Reading the interface of a minibinder for a methyltransferase-family protein

The starting design is a helical minibinder of 68 residues that lays its second and third helices against a target helix and the loops around it. The target is Methylated-DNA-[protein]-cysteine S-methyltransferase DNA binding domain-containing protein.

Target sequence: MMREPTAFEQRVYDLLNRIPKGKVVTYKEMAHALDCGSAQAIGQALKRNPYAPEVPCHRVIKTDGNIGGYSGETGGAKLRKKLKLLASEGVKFDSGGSLVSQDVVYRFSDES

Starting binder: SDAFLASLNLEEFYALFDALVDANEAARRRALANARGPEERERLKRMFRRRMRALVRMFARYFELQDQ

A model of the two together, with the target as the first chain:
Amino acid sequence: MMREPTAFEQRVYDLLNRIPKGKVVTYKEMAHALDCGSAQAIGQALKRNPYAPEVPCHRVIKTDGNIGGYSGETGGAKLRKKLKLLASEGVKFDSGGSLVSQDVVYRFSDES
Amino acid sequence: SDAFLASLNLEEFYALFDALVDANEAARRRALANARGPEERERLKRMFRRRMRALVRMFARYFELQDQ
């Protein structure tokens, strides 16, 4: 059915679990926390996440604050789920797909 | 229209949104299956990305209207 996550993928999924409900992080924040120079590698790990939505890959957004997910080989199904999950968590986007409020942006460094 | 959109409850809105996303994905698959070459494929991908972006705008607009 599915292969075991790679060591990198497991690091990504462990990090996702630290993002609180009602918050989002950017790909830049993910990359910094992972010491990883590849947003593409992070994106592939999120795409492959077999534990969604319990492991909350939907809480990762583009560095510019846009929800993302328009790049489109998935045809919008994952974007639909992301929109609904984030709406249910109180995270709102404007008509351009950008966050309404910066208050929901989480930084791993804010953990004590 | 905004009046129509505002009149929908969440269940009705999600049913509409899901139907529109599904129709867009079906149209995309058909168009790409019939595409003649890589230039047409890229043009079609851009077109369907724009259509999906419009659906996201509608989604955002629905929740804006509920807050009014």

All structures here are computer models, and all binding effects are predicted from them, not measured.

On the binder's second helix, Asp18 and Asp22 face the target's basic patch at Arg80 and Lys84, while Glu25 meets the start of the target helix at Gly76. On the third, Met52, Val56 and Phe59 cover a nonpolar strip that includes target Leu79, Leu83 and Ala87.

Is it true, as a colleague might suppose, that p.Met52Glu binds more poorly than the starting design? Yes, predicted binding is weaker. Binder Met52 rests against target Gly76 and Leu79, and with glutamate the binder cannot be placed reliably. A charge is probably unwelcome on this nonpolar surface.

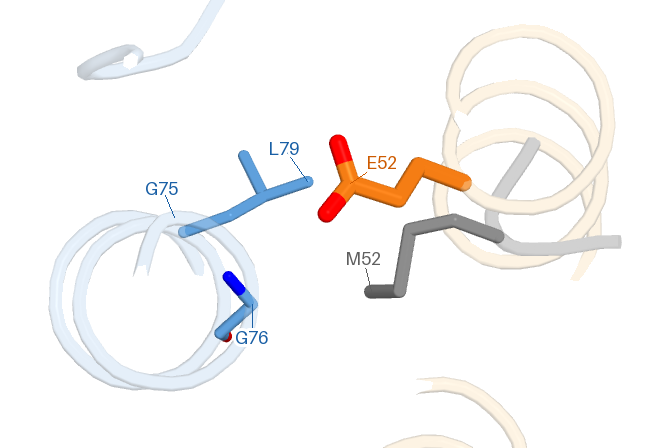
The site of p.Met52Glu, with the old side chain gray, the new one orange, and target Gly75, Gly76 and Leu79 blue. Here and below, any dashes link polar atoms that lie close in one sampled model; the text counts only contacts that most of the models share.

Put plainly, does p.Glu25Thr help or harm binding? It harms it greatly, according to the prediction. Binder Glu25 lies against target Gly75 and hydrogen-bonds to the Gly76 backbone. The mutant has no dependable pose, perhaps because a short, branched, neutral side chain cannot reproduce that arrangement.

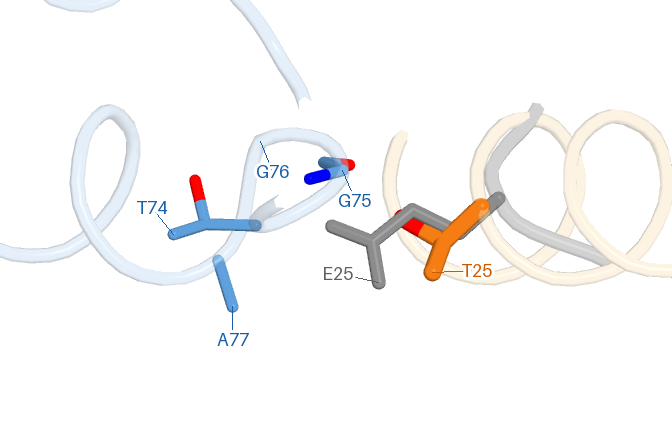
The p.Glu25Thr mutant laid onto the earlier pose, beside target Thr74 through Ala77.

How would you rate p.Phe59Gln? Most likely very harmful to modelled binding. Binder Phe59 spans target Leu83, Lys84 and Ala87, whereas glutamine leaves the binding geometry uncertain. A polar amide presumably makes a poor substitute for the broad, nonpolar ring.

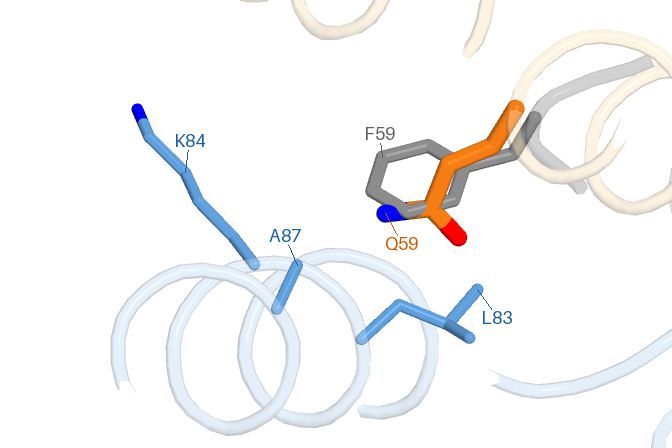
The site of p.Phe59Gln, with target Leu83, Lys84 and Ala87.

Relative to the best design so far, is p.Phe59Ile a tighter or a looser binder? Much looser, the models predict. Isoleucine keeps the position facing target Leu83, Lys84 and Ala87 hydrophobic, yet no convincing complex forms. Taken with glutamine, this suggests that the ring's size and flat shape matter.

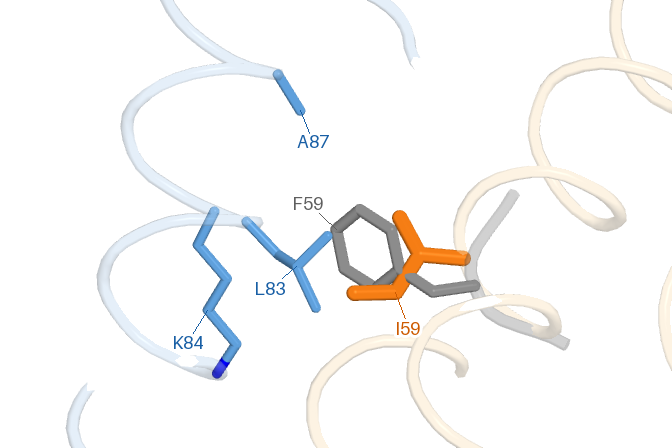
The p.Phe59Ile mutant overlaid on the earlier pose, with target Leu83, Lys84 and Ala87.

Would you agree with a colleague who expects p.Asp22Glu to bind more poorly? The prediction does agree. Binder Asp22 forms a salt bridge with target Arg80. Glutamate keeps the charge but adds a carbon, and the pose becomes unreliable, so the pairing may depend on reach.

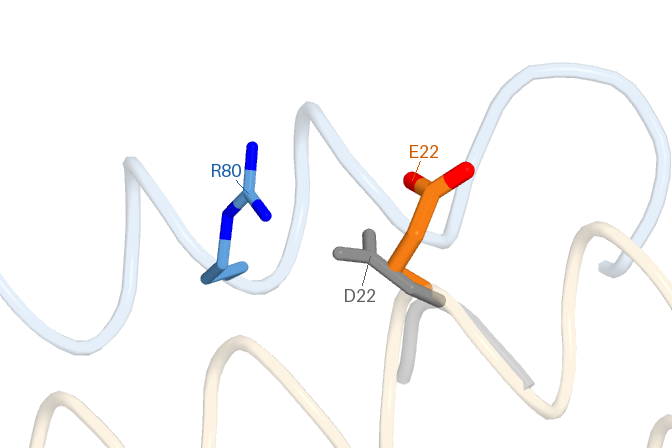
The site of p.Asp22Glu, with target Arg80.

Does p.Asp22Met help or harm? It harms predicted binding severely. Methionine cannot replace the salt bridge to target Arg80, and the mutant finds no clear placement. Since glutamate costs less, the position seems to need a negative charge first and a short side chain second.

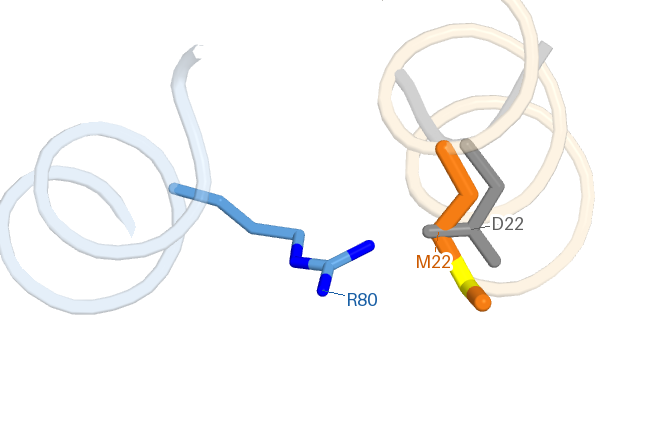
The p.Asp22Met mutant laid onto the earlier pose, near target Arg80.

What rating does p.Asp18Lys deserve? Very harmful, in all likelihood, going by computed binding. Binder Asp18 pairs with both Arg80 and Lys84 of the target. Lysine gives no trustworthy pose, plausibly because it brings a positive charge to an already positive patch.

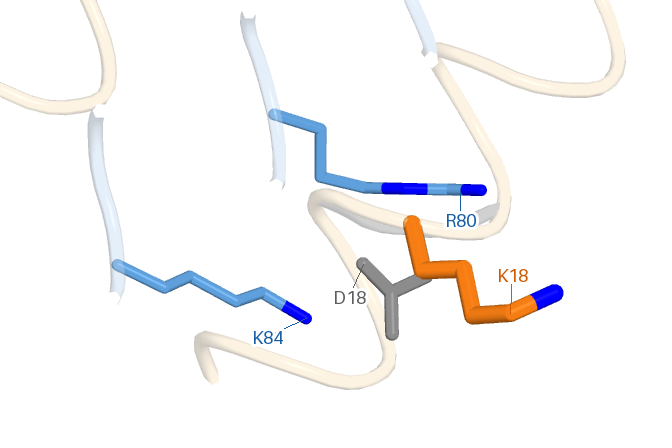
The p.Asp18Lys mutant overlaid on the earlier pose, with target Arg80 and Lys84.

Is p.Glu25Ser tighter or looser than the best design so far? Far looser, by prediction. Where glutamate meets target Gly75 and Gly76, serine leaves the binder without a settled position. As with threonine, a small hydroxyl side chain appears insufficient.

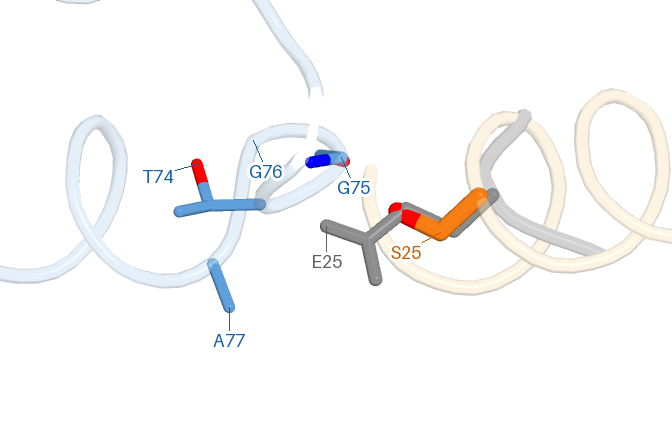
The p.Glu25Ser mutant laid onto the earlier pose, beside target Thr74 through Ala77.

Is it true, as a colleague might suppose, that p.Glu25Asp binds more poorly? No, it is predicted to bind far more strongly, and it is carried forward as the best design so far. Binder Asp25 keeps the contact with target Gly75 and the hydrogen bond to the Gly76 backbone. Nearby, binder Asp18, Val21 and Arg28 gain packing against target Arg80, Gly76 and Thr74, respectively. Meanwhile binder Arg53 and Val56 leave target Tyr70, and Val56 also leaves Leu79. Carboxylates suit the exposed backbone amides at the start of a helix, and the shorter one may let the binder's second helix sit closer.

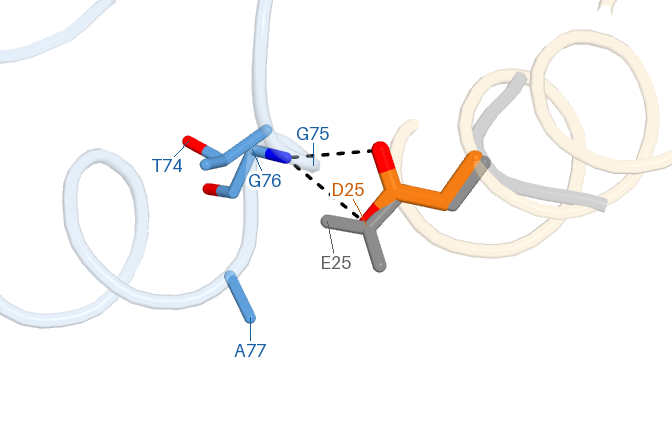
The site of p.Glu25Asp, with target Thr74, Gly75, Gly76 and Ala77.

On this new background, does p.Asp25Leu help or harm? It harms modelled binding. Leucine touches target Glu73, Gly76 and Ala77 but gives up aspartate's backbone hydrogen bond. Binder Arg28 also loses its bonds to target Gly72 and Glu73, and binder Val21 leaves Gly76. Binder Arg29 gains a salt bridge to target Glu73 and Arg53 returns to target Tyr70, but these apparently do not compensate.

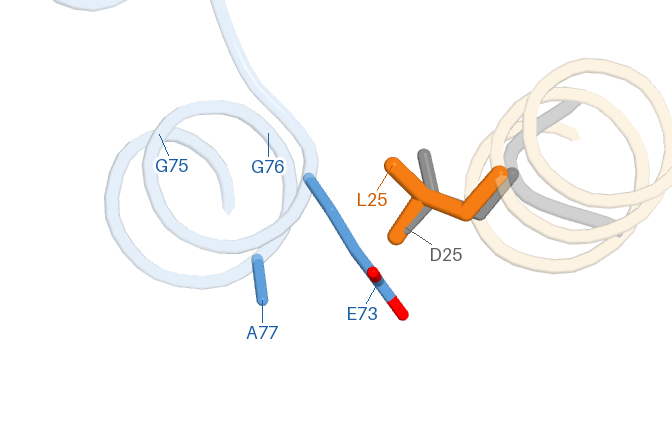
The site of p.Asp25Leu, with target Glu73, Gly75, Gly76 and Ala77.

How should we rate p.Arg28Leu? Most likely harmful, the prediction says. Binder Arg28 hydrogen-bonds to the backbone of target Gly72 and Glu73 and leans on Thr74. Leucine only grazes target Tyr70, Gly72 and Thr74, which suggests that this loop is better served by a long hydrogen-bond donor.

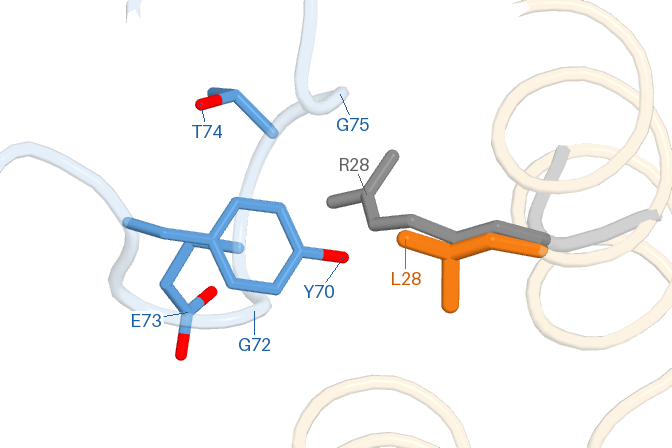
The site of p.Arg28Leu, with target Tyr70 and Gly72 through Gly75.

Compared with the best design so far, is p.Val21Ser tighter or looser? It is expected to be much looser. Binder Val21 sits against target Gly76 and Arg80, and serine yields no reliable complex. The binder probably needs this small nonpolar filling among its acidic residues.

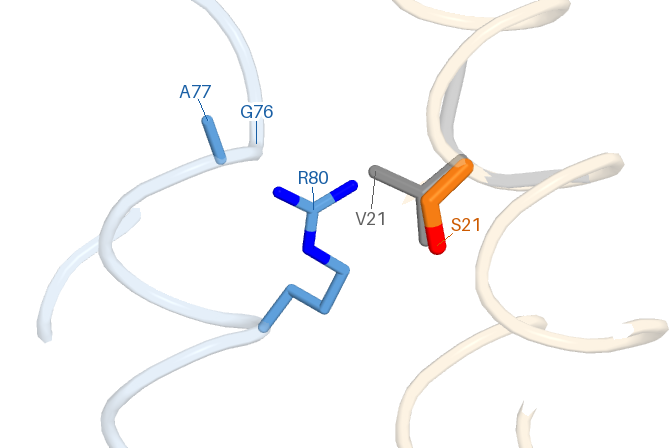
The p.Val21Ser mutant overlaid on the earlier pose, with target Gly76, Ala77 and Arg80.

If a colleague thinks p.Phe63Leu binds more poorly, should you agree? Yes, predicted binding falls sharply. Binder Phe63 covers target Ala87, and with leucine the pose is uncertain. The ring may supply needed reach, though so modest a contact hardly explains the size of the loss.

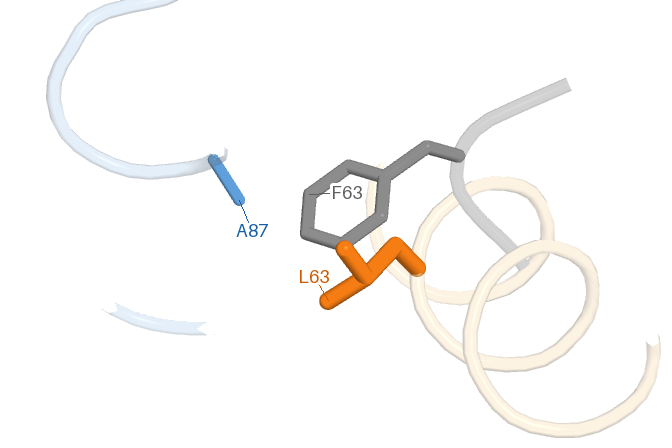
The site of p.Phe63Leu, with target Ala87.

Put plainly, does p.Ala60Phe help or harm? It helps predicted binding, and Phe60 joins Asp25 in the best design so far. Alanine, on the binder's third helix, touches only target Asp94. Phenylalanine keeps that contact and reaches target Ile67, Leu83, Phe93, Ser95 and Gly97, apparently filling a partly hydrophobic hollow between helix and loops. Binder Val56 also gains packing on target Leu79 and Leu83, while binder Val21 and Arg57 lose contact with target Arg80 and Ser95, respectively.

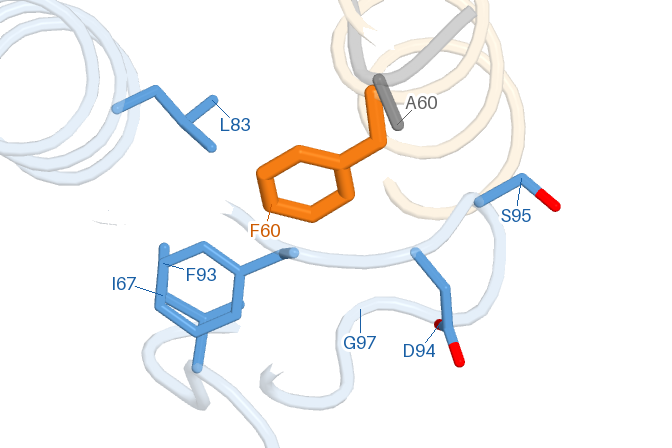
The site of p.Ala60Phe, with target Ile67, Leu83, Phe93, Asp94, Ser95 and Gly97.

How would you rate p.Val56Ile? Most likely very harmful to computed binding. Isoleucine meets the same target residues as valine, Leu79 and Leu83, and binder Asp18 even gains a backbone hydrogen bond with target Arg80. The contacts do not explain the loss, although crowding by the extra carbon is possible.

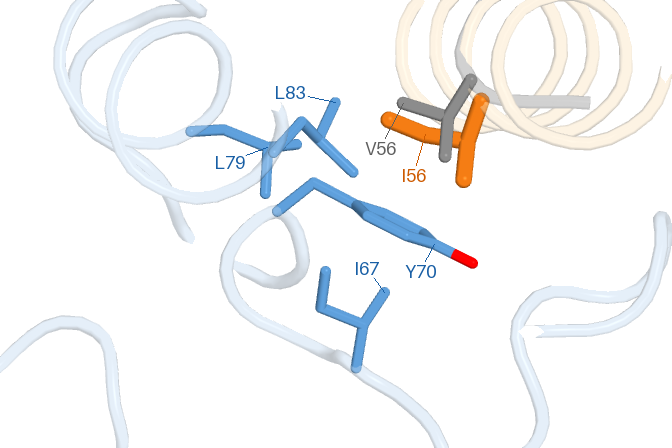
The site of p.Val56Ile, with target Ile67, Tyr70, Leu79 and Leu83.

Is p.Phe60Ile a tighter or a looser binder than the best design so far? Far looser, as modelled. The binder's ring nestles among target Ile67, Leu83 and the loop around Phe93, whereas the isoleucine mutant cannot be placed with confidence. A shorter side chain that branches near the backbone probably fits this hollow poorly.

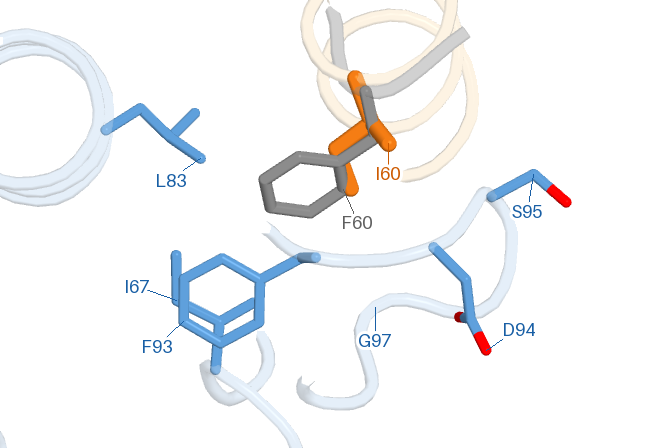
The site of p.Phe60Ile, with target Ile67, Leu83, Phe93, Asp94, Ser95 and Gly97.

Would a colleague be justified in thinking p.Arg28Asn binds more poorly? Yes, by prediction. In the best design so far, binder Arg28 hydrogen-bonds to the backbone of target Gly72. Asparagine bonds to that of Glu73 instead, and binder Arg57 regains target Ser95. With leucine also falling short, arginine's length or charge seems to count beyond hydrogen bonding alone.

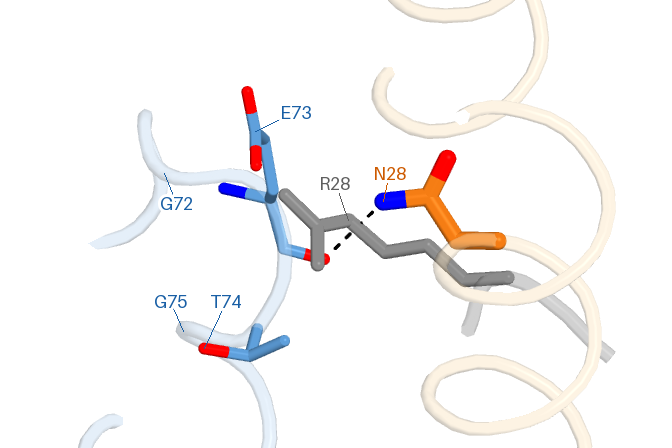
The site of p.Arg28Asn, with target Gly72, Glu73, Thr74 and Gly75.

Does p.Glu64Tyr help or harm? It does great harm to predicted binding. Binder Glu64, late in the third helix, lies against target Asp94 and Ser95 and hydrogen-bonds to the Ser95 backbone. Tyrosine makes no consistent contact with the target, so the likely cost is a lost hold on this loop.

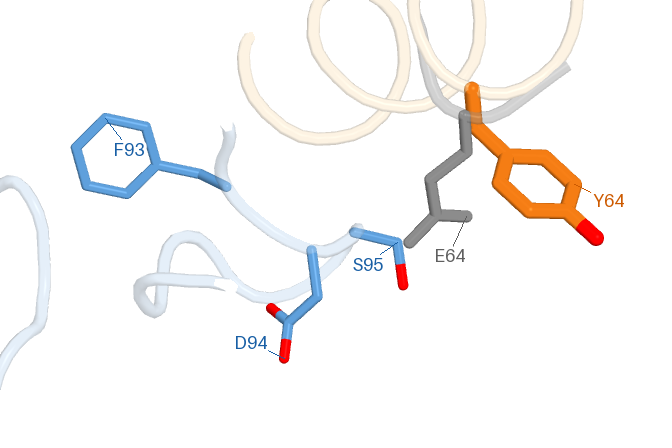
The site of p.Glu64Tyr, with target Phe93, Asp94 and Ser95.

What rating would you give p.Tyr14Asp? Very harmful, most likely, judging by the models. Binder Tyr14, on the second helix, rests against target Lys84, and aspartate exchanges that packing for a salt bridge to the same residue. Exposed salt bridges compete with water, and this one may be worth less than a ring lying along the lysine.

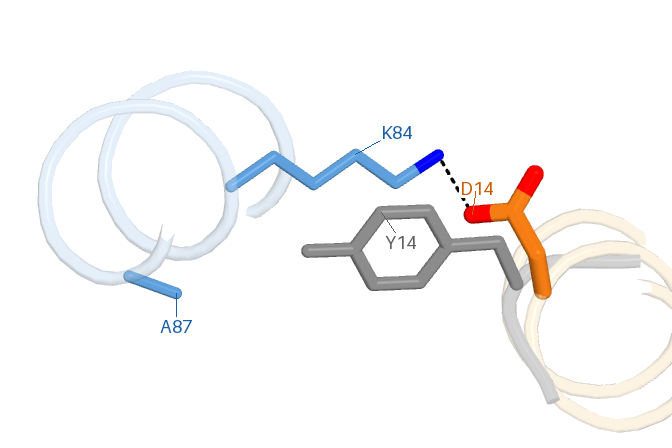
The site of p.Tyr14Asp, with target Lys84 and Ala87.

The best design overall carries p.Glu25Asp and p.Ala60Phe. It is predicted to bind far better than the starting design, and its interface is modelled with confidence.

Final binder: SDAFLASLNLEEFYALFDALVDANDAARRRALANARGPEERERLKRMFRRRMRALVRMFFRYFELQDQ

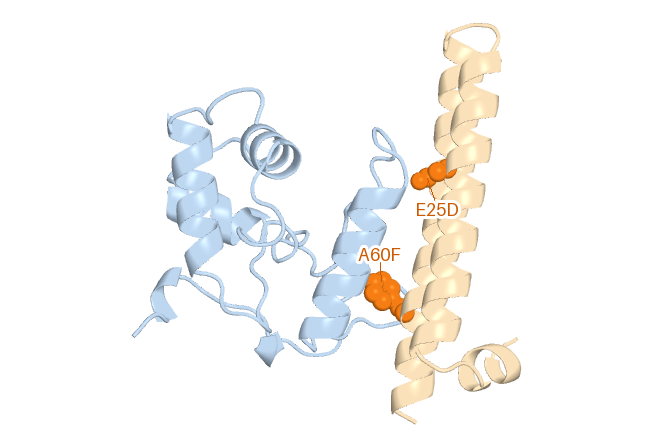
The whole final complex, with the target pale blue, the binder pale orange, and the changed side chains, Asp25 and Phe60, as orange spheres.

Along the binder's second helix, the predictions favor short acidic side chains: Asp18 and Asp22 for the target's basic patch at Arg80 and Lys84, and Asp25 for the backbone at Gly76. Around them, they favor packing from binder Tyr14 and Val21, with the long Arg28 reaching the target loop at Gly72.

Along the third helix, they favor nonpolar side chains of particular shapes. Binder Met52 and Val56 cover target Leu79, Phe59 and Phe63 cover the stretch from Leu83 to Ala87, and Phe60 occupies the hollow beside target Ile67 and Phe93. Binder Glu64 adds a hydrogen bond to the target backbone at Ser95.

The predictions argue against placing a positive charge opposite the basic patch, making the packing positions polar, or trading aromatic rings for smaller aliphatic groups. Even conservative swaps deserve care, since one carbon more or less at binder position 22, 25 or 56 clearly changes predicted binding.